Side-chain requirements for a nanobody against a Chryseobacterium DUF6759 protein

The starting design is a 113-residue nanobody that sits across strands and a helix of its target, a DUF6759 domain-containing protein from Chryseobacterium, possibly represented here by just one domain. All structures and binding effects are predictions rather than measurements, and they may be mistaken.

Target sequence: MNPAAQTEREYQALIKTYKPETTDVLNSLLNDSSNSPNVSVSVENKSNCNMVLTISGNNYFKKIPIAANKTGSAMVPKNQNYNLSGMLCNSVYQKTKYIAGSFSIKLSN

Starting nanobody: QVQLQESGGGLVQPGGSLRLSCAASGTISSFSYLGWYRQAPGKERELVASIGSFSLTFYAESVEGRFTISRDNVKNTLYLQMNSLKPEDTAMYYCRDMDRDSWGQGTQVTVSS

Predicted complex (target, then binder):
């Protein structure tokens, strides 16, 4: 099974139970408090394939299904390193990032 | 729920090697992220290495180049090959099915002269 097809199967399974954090992210951005232990991460999927973004760290793990040409978001504990990974159609994406403040990226292939 | 059991820990001299195994009681999905964590006395548990979809691997900076994570989906077993061991690698090591948030009970690794 090619990577895009395997990712599509995982996406479809996750979307059945995934609860978006959109309201929490918007509240954080609009009413930002420097005392909050969490910050927002937003990832735009600028591809024609659905994707599953995995965010992992010492005390955090989350999979975020992100539809083609849409944005996914989550709240993560701040001030630590994270591994961000997933398949963008048939291309591997992986990056280690220290996240201390609200953060957004656009992914394209 | 999947049950996980670590083995392969022990006492070893600096510069030595150990291979940890983690056996799962059931089938682990090919999508699952599996990880090795460690906790030294008085410290927080840290992610040492993980292996995920398409065999994507991640290593903590402190172990990169010395440790190798791998998985055998037929045997439902996760491995950690630890080479060039240092005293600071001394810790209780845990395997985790990260998707299910299932943890093993741990295996002790002690590196001392």
């Amino acid at each position: 099974m090619n990577p895009a097809a395997q990712t599509e199967r995982e996406y479809q399974a996750l979307i059945k139970t995934y609860k978006p954090e959109t309201t929490d992210v918007l509240n954080s951005l609009l009413n930002d408090s420097s005392n909050s232990p969490n910050v927002s991460v937003s990832v735009e999927n600028k591809s024609n394939c659905n994707m599953v973004l995995t965010i992992s760290g010492n005390n955090y793990f989350k999979k975020i299904p992100i539809a083609a040409n849409k944005t996914g978001s989550a709240m993560v504990p701040k001030n630590q390193n994270y591994n961000l990974s997933g398949m963008l159609c048939n291309s591997v994406y992986q990056k280690t990032k220290y996240i201390a403040g609200s953060f957004s990226i656009k992914l394209s292939n | 729920q999947v049950q996980l059991q670590e083995s392969g820990g022990g006492l070893v001299q600096p510069g030595g090697s150990l291979r940890l195994s983690c056996a799962a009681s059931g089938t682990i999905s090919s999508f699952s992220y599996l990880g090795w964590y460690r906790q030294a006395p008085g410290k927080e548990r840290e992610l040492v290495a993980s292996i995920g979809s398409f065999s994507l691997t991640f290593y903590a900076e402190s172990v990169e180049g010395r440790f190798t994570i791998s998985r055998d989906n037929v045997k439902n077993t996760l491995y950690l090959q630890m080479n060039s061991l240092k005293p600071e690698d001394t810790a209780m090591y845990y395997c985790r099915d990260m998707d299910r948030d299932s943890w093993g009970q741990g295996t002790q690794v002690t590196v001392s002269s």

Numbering is sequential along each chain, and all mutations are in the nanobody. In CDR1, Phe31 rests against target Gln6 and Glu10, while Tyr33 lies over target Thr54, Phe61 and Lys63 and hydrogen-bonds to Ser85. CDR2 spans the target from Pro3 to Gln94, with Phe58 against target Asn83. In CDR3, Met98 and Asp99 both meet target Phe61, and Asp99 forms a salt bridge with target Lys63. Each step modifies the best design so far and is compared with it.

Step 1, p.Tyr33Leu, gives a large predicted loss. No reliable binding arrangement emerges. Leucine lacks both the flat ring that covers target Thr54, Phe61 and Lys63 and the hydroxyl that reaches Ser85, so either could be what is missed.

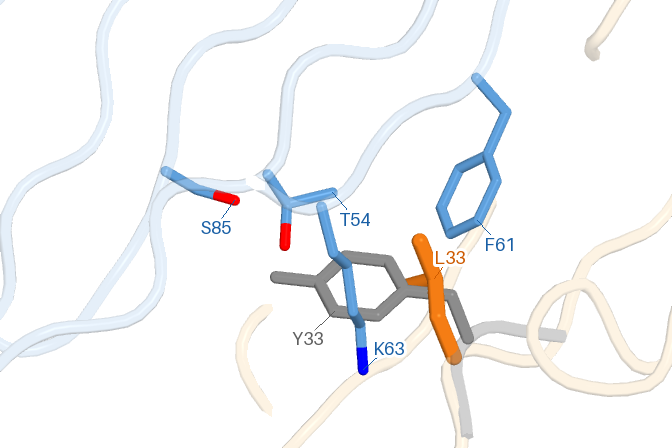
p.Tyr33Leu beside target Thr54, Phe61, Lys63 and Ser85, with the old side chain gray, the new one orange and target residues blue. Only one of the repeated predictions is pictured each time, with dashes for its possible hydrogen bonds; a bond that most other predictions lack is treated as absent in the text.

In step 2, p.Met98Ile, computed binding goes down sharply. Isoleucine still touches target Phe61, but the nanobody's Tyr33 loses contact with target Lys63. A side chain branched near the backbone may disturb neighbours that flexible methionine accommodates.

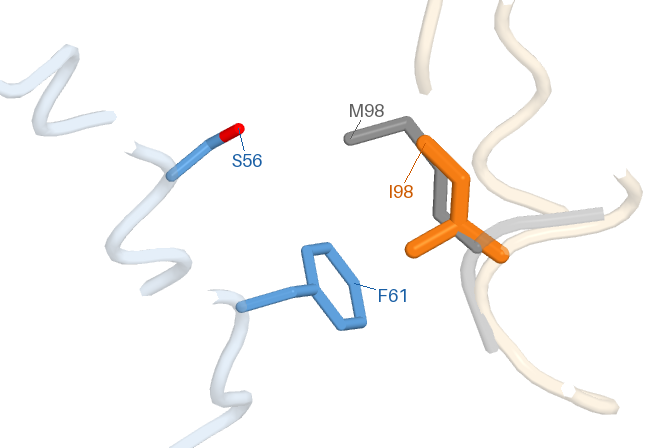
p.Met98Ile with target Ser56 and Phe61.

Step 3, p.Ser30Thr, leaves the prediction essentially unchanged. Both residues only graze target Gln6 from CDR1, so the added methyl group apparently has little to engage. Ser30 stays.

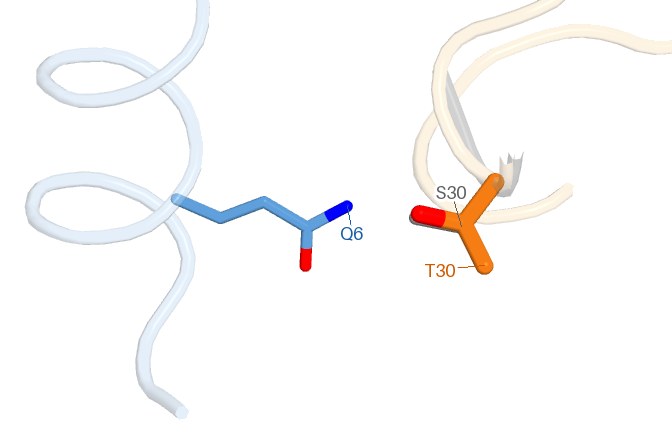
p.Ser30Thr with target Gln6.

Step 4, p.Tyr33Ile/p.Arg96Gln, comes out far behind in the prediction. The complex cannot be modelled with confidence. Arg96, in CDR3, had only brushed target Phe61. Losing the tyrosine could suffice, as in step 1, but the two effects are not separated.

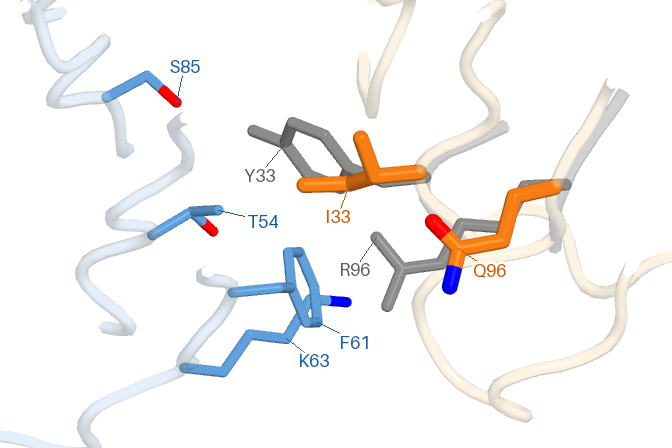
p.Tyr33Ile/p.Arg96Gln with target Thr54, Phe61, Lys63 and Ser85.

With p.Tyr33His in step 5, computed binding goes down. Histidine keeps a ring against target Thr54 and Phe61 and hydrogen-bonds to Thr54, but gives up Lys63 and Ser85. The nanobody's Phe31 also loses its contacts with target Glu10 and Lys63. The smaller ring seems only a partial substitute.

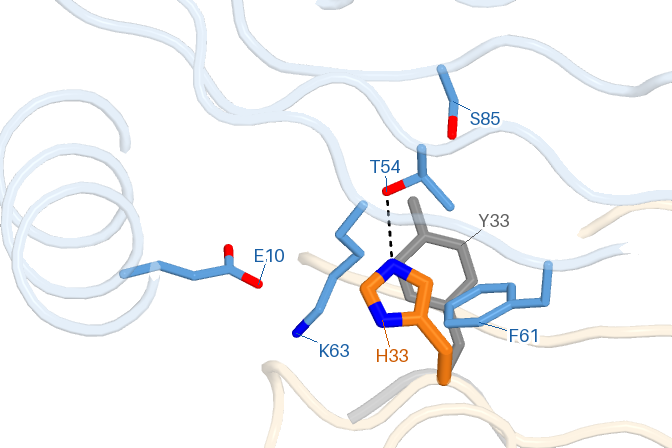
p.Tyr33His with target Glu10, Thr54, Phe61, Lys63 and Ser85.

Step 6, p.Asp99Glu, brings a large predicted loss. Glutamate keeps the salt bridge to target Lys63 and avoids the like charge of target Glu10, though it no longer touches Phe61. Charge alone appears insufficient, and the extra methylene may fit poorly.

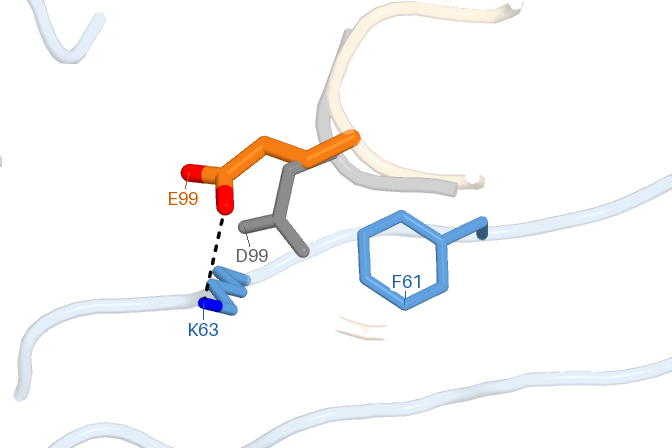
p.Asp99Glu with target Phe61 and Lys63.

For step 7, p.Ser30Asp/p.Phe58Leu, computed binding falls steeply. Asp30 gains a hydrogen bond to target Gln6 and Leu58 still meets target Asn83, but framework Leu47 loses its backbone hydrogen bond to target Asn58. Either the new charge or the missing ring could be responsible.

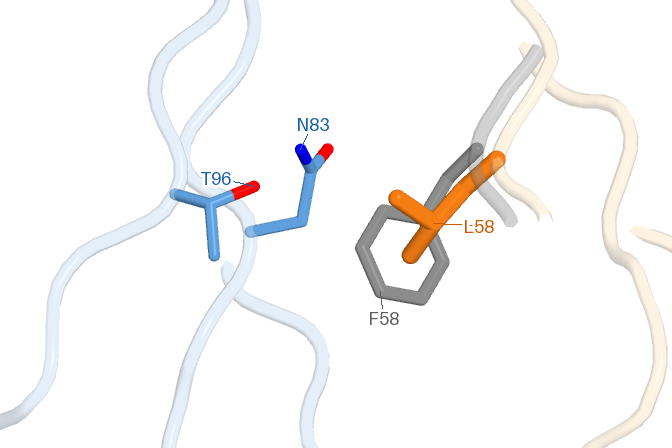
p.Phe58Leu with target Asn83 and Thr96.

Step 8, p.Phe31Asn, yields a predicted gain. Asparagine preserves the contacts with target Gln6 and Glu10 and the backbone hydrogen bond to Lys63, and adds a hydrogen bond to Gln6. This polar stretch of helix may suit an amide better than a bulky ring. Asn31 is carried forward.

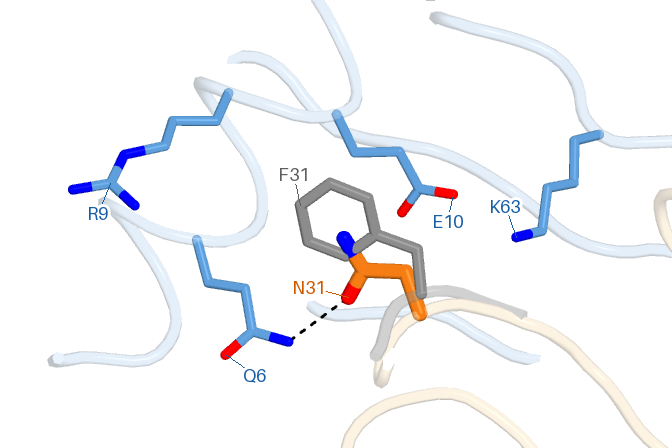
p.Phe31Asn with target Gln6, Arg9, Glu10 and Lys63.

In step 9, p.Asp99Phe falls far behind in the prediction. The nanobody finds no dependable placement. Phenylalanine removes any repulsion from target Glu10, but it adds bulk and cannot pair with target Lys63, which probably costs much more.

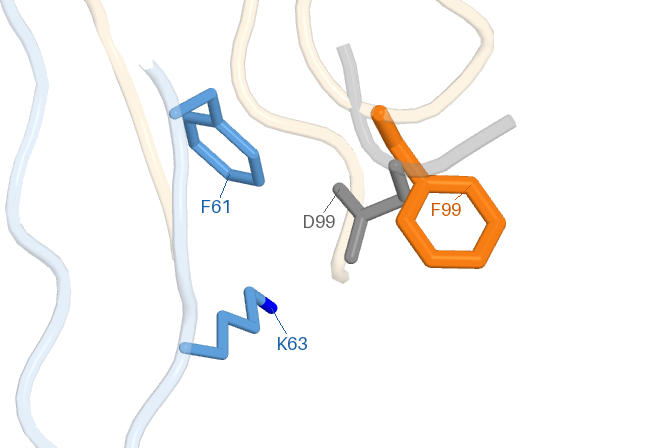
p.Asp99Phe with target Phe61 and Lys63.

Step 10, p.Ser30Arg/p.Tyr33Gly, produces a large predicted loss. Neither new residue holds a lasting contact with the target. Asn31 loses target Glu10, while framework Tyr37 comes against target Asn58. Removing the Tyr33 side chain is the likelier cause, although the arginine may contribute.

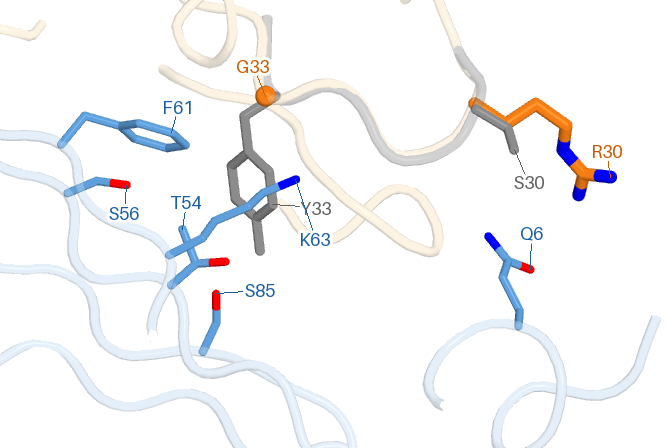
p.Ser30Arg/p.Tyr33Gly with target Gln6, Thr54, Ser56, Phe61, Lys63 and Ser85.

After p.Ser55Gly in step 11, computed binding is about level. This CDR2 position has no persistent target contact with either residue, which fits the lack of effect. Ser55 is retained.

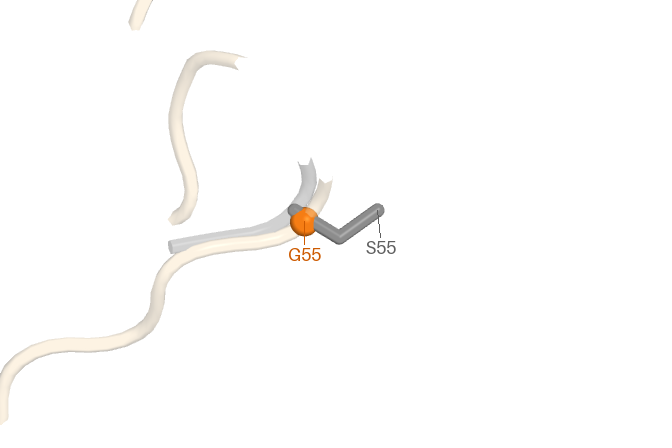
p.Ser55Gly, with no target residue near enough to be drawn.

Step 12, p.Ser32Thr/p.Phe58Tyr, comes out ahead in the prediction. Position 32 in CDR1 stays clear of the target, and Tyr58 rests against target Asn83 as phenylalanine did, so these contacts do not explain the gain. Threonine might steady its loop, or the tyrosine hydroxyl might suit the polar surroundings. Both mutations join the best design so far.

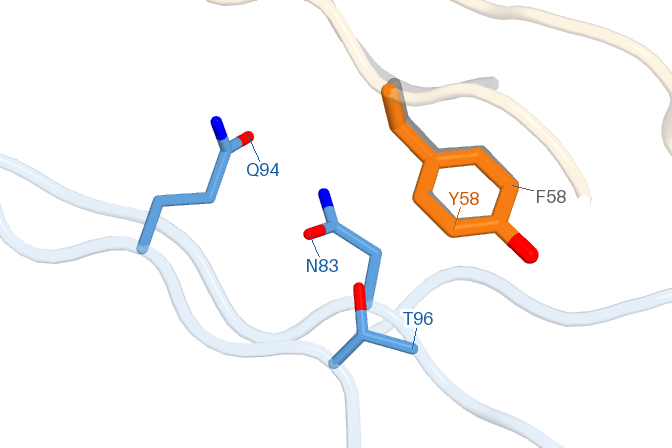
p.Phe58Tyr with target Asn83, Gln94 and Thr96.

With p.Asp99Leu in step 13, computed binding goes down heavily. The model again settles on no trustworthy complex. Leucine resembles aspartate in shape but is uncharged, which suggests that the carboxylate facing target Lys63 matters as well as the size.

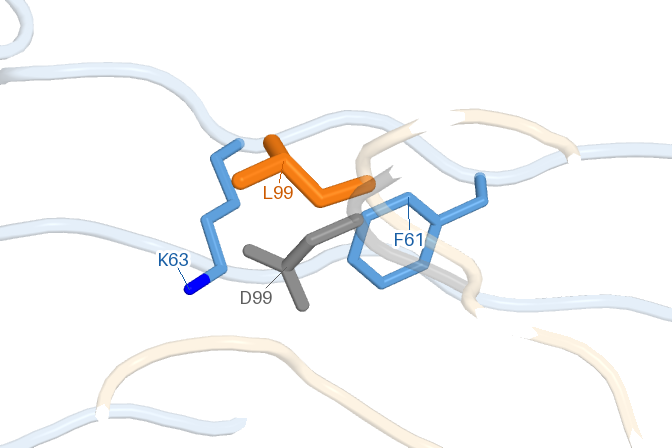
p.Asp99Leu with target Phe61 and Lys63.

Step 14, p.Tyr33Phe/p.Tyr58Arg, results in a predicted loss. Phe33 keeps the ring contacts with target Thr54, Phe61 and Lys63 but cannot hydrogen-bond to Ser85. Arg58 still meets target Asn83 and adds hydrogen bonding to Ser56, yet the nanobody's Leu47 loses target Gly57, and its Thr57 loses a backbone hydrogen bond to target Gln94. Neither mutation can be singled out, though the milder losses at position 33 have come with aromatic replacements.

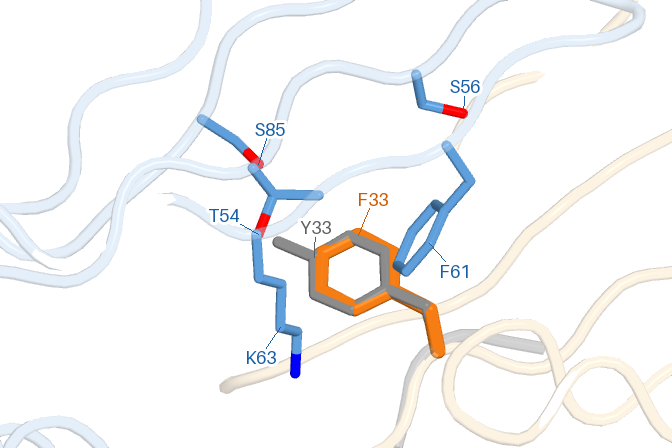
p.Tyr33Phe with target Thr54, Ser56, Phe61, Lys63 and Ser85.

In step 15, p.Tyr58Phe/p.Asp99Glu ends up far behind in the prediction. Phe58 touches target Asn83 and Thr96, and Glu99 retains both target Phe61 and the Lys63 salt bridge. However, Asn31 loses target Glu10 and its backbone hydrogen bond to Lys63. Given step 6, glutamate is the main suspect, and lost contact with Phe61 cannot be the whole explanation.

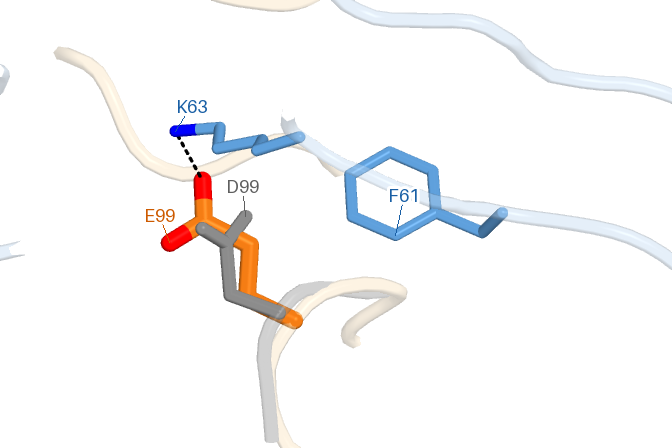
p.Asp99Glu with target Phe61 and Lys63.

With p.Asn31Met in step 16, computed binding goes up. Methionine gives up the hydrogen bond to target Gln6 but lies along both Gln6 and Glu10, keeping the backbone hydrogen bond to Lys63. That bond to Gln6 therefore appears dispensable. What methionine and asparagine share may be a closer fit to the helix than phenylalanine achieves. Met31 is kept.

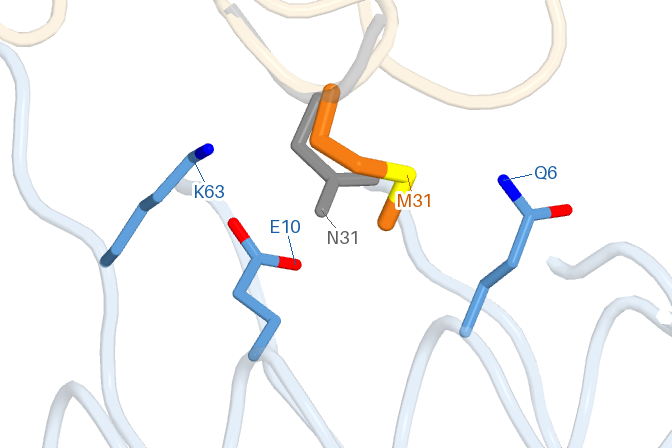
p.Asn31Met with target Gln6, Glu10 and Lys63.

The best design overall is the one from step 16, which differs from the start by p.Phe31Met/p.Ser32Thr/p.Phe58Tyr. It comes out far ahead of the start in the prediction, and its interface is modelled with confidence.

Final nanobody: QVQLQESGGGLVQPGGSLRLSCAASGTISSMTYLGWYRQAPGKERELVASIGSFSLTYYAESVEGRFTISRDNVKNTLYLQMNSLKPEDTAMYYCRDMDRDSWGQGTQVTVSS

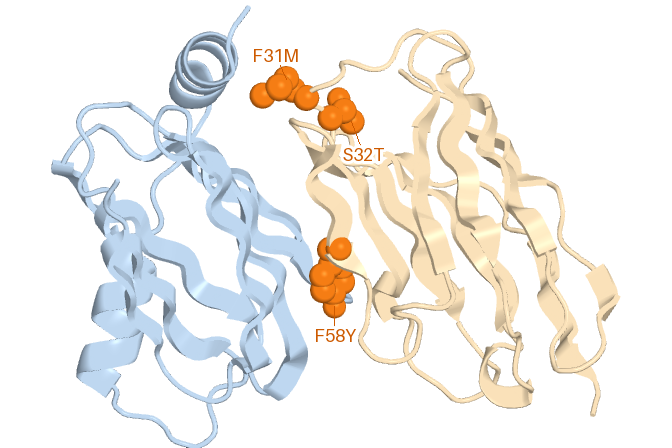
The final complex, with the target pale blue, the nanobody pale orange and side chains that differ from the start as orange spheres.

Against this target, the predictions favor a binder organized around target Phe61 and Lys63. Nanobody position 33 calls for tyrosine, whose ring covers this patch while its hydroxyl reaches target Ser85. Position 99 calls for the short, charged aspartate, despite the proximity of target Glu10, and position 98 prefers methionine to isoleucine. Along the target helix, position 31 does best with flexible methionine, followed by asparagine. Tyr58, against target Asn83 and Thr96, is favored together with Thr32, though their separate shares are unknown.

The nanobody's Leu47, Phe54, Leu56 and Thr57 complete the modelled interface but were never varied, and the small changes at positions 30 and 55 make little difference. The predictions argue against non-aromatic residues at 33, longer or hydrophobic residues at 99, and judging a mutation by a new hydrogen bond when neighbouring contacts are lost.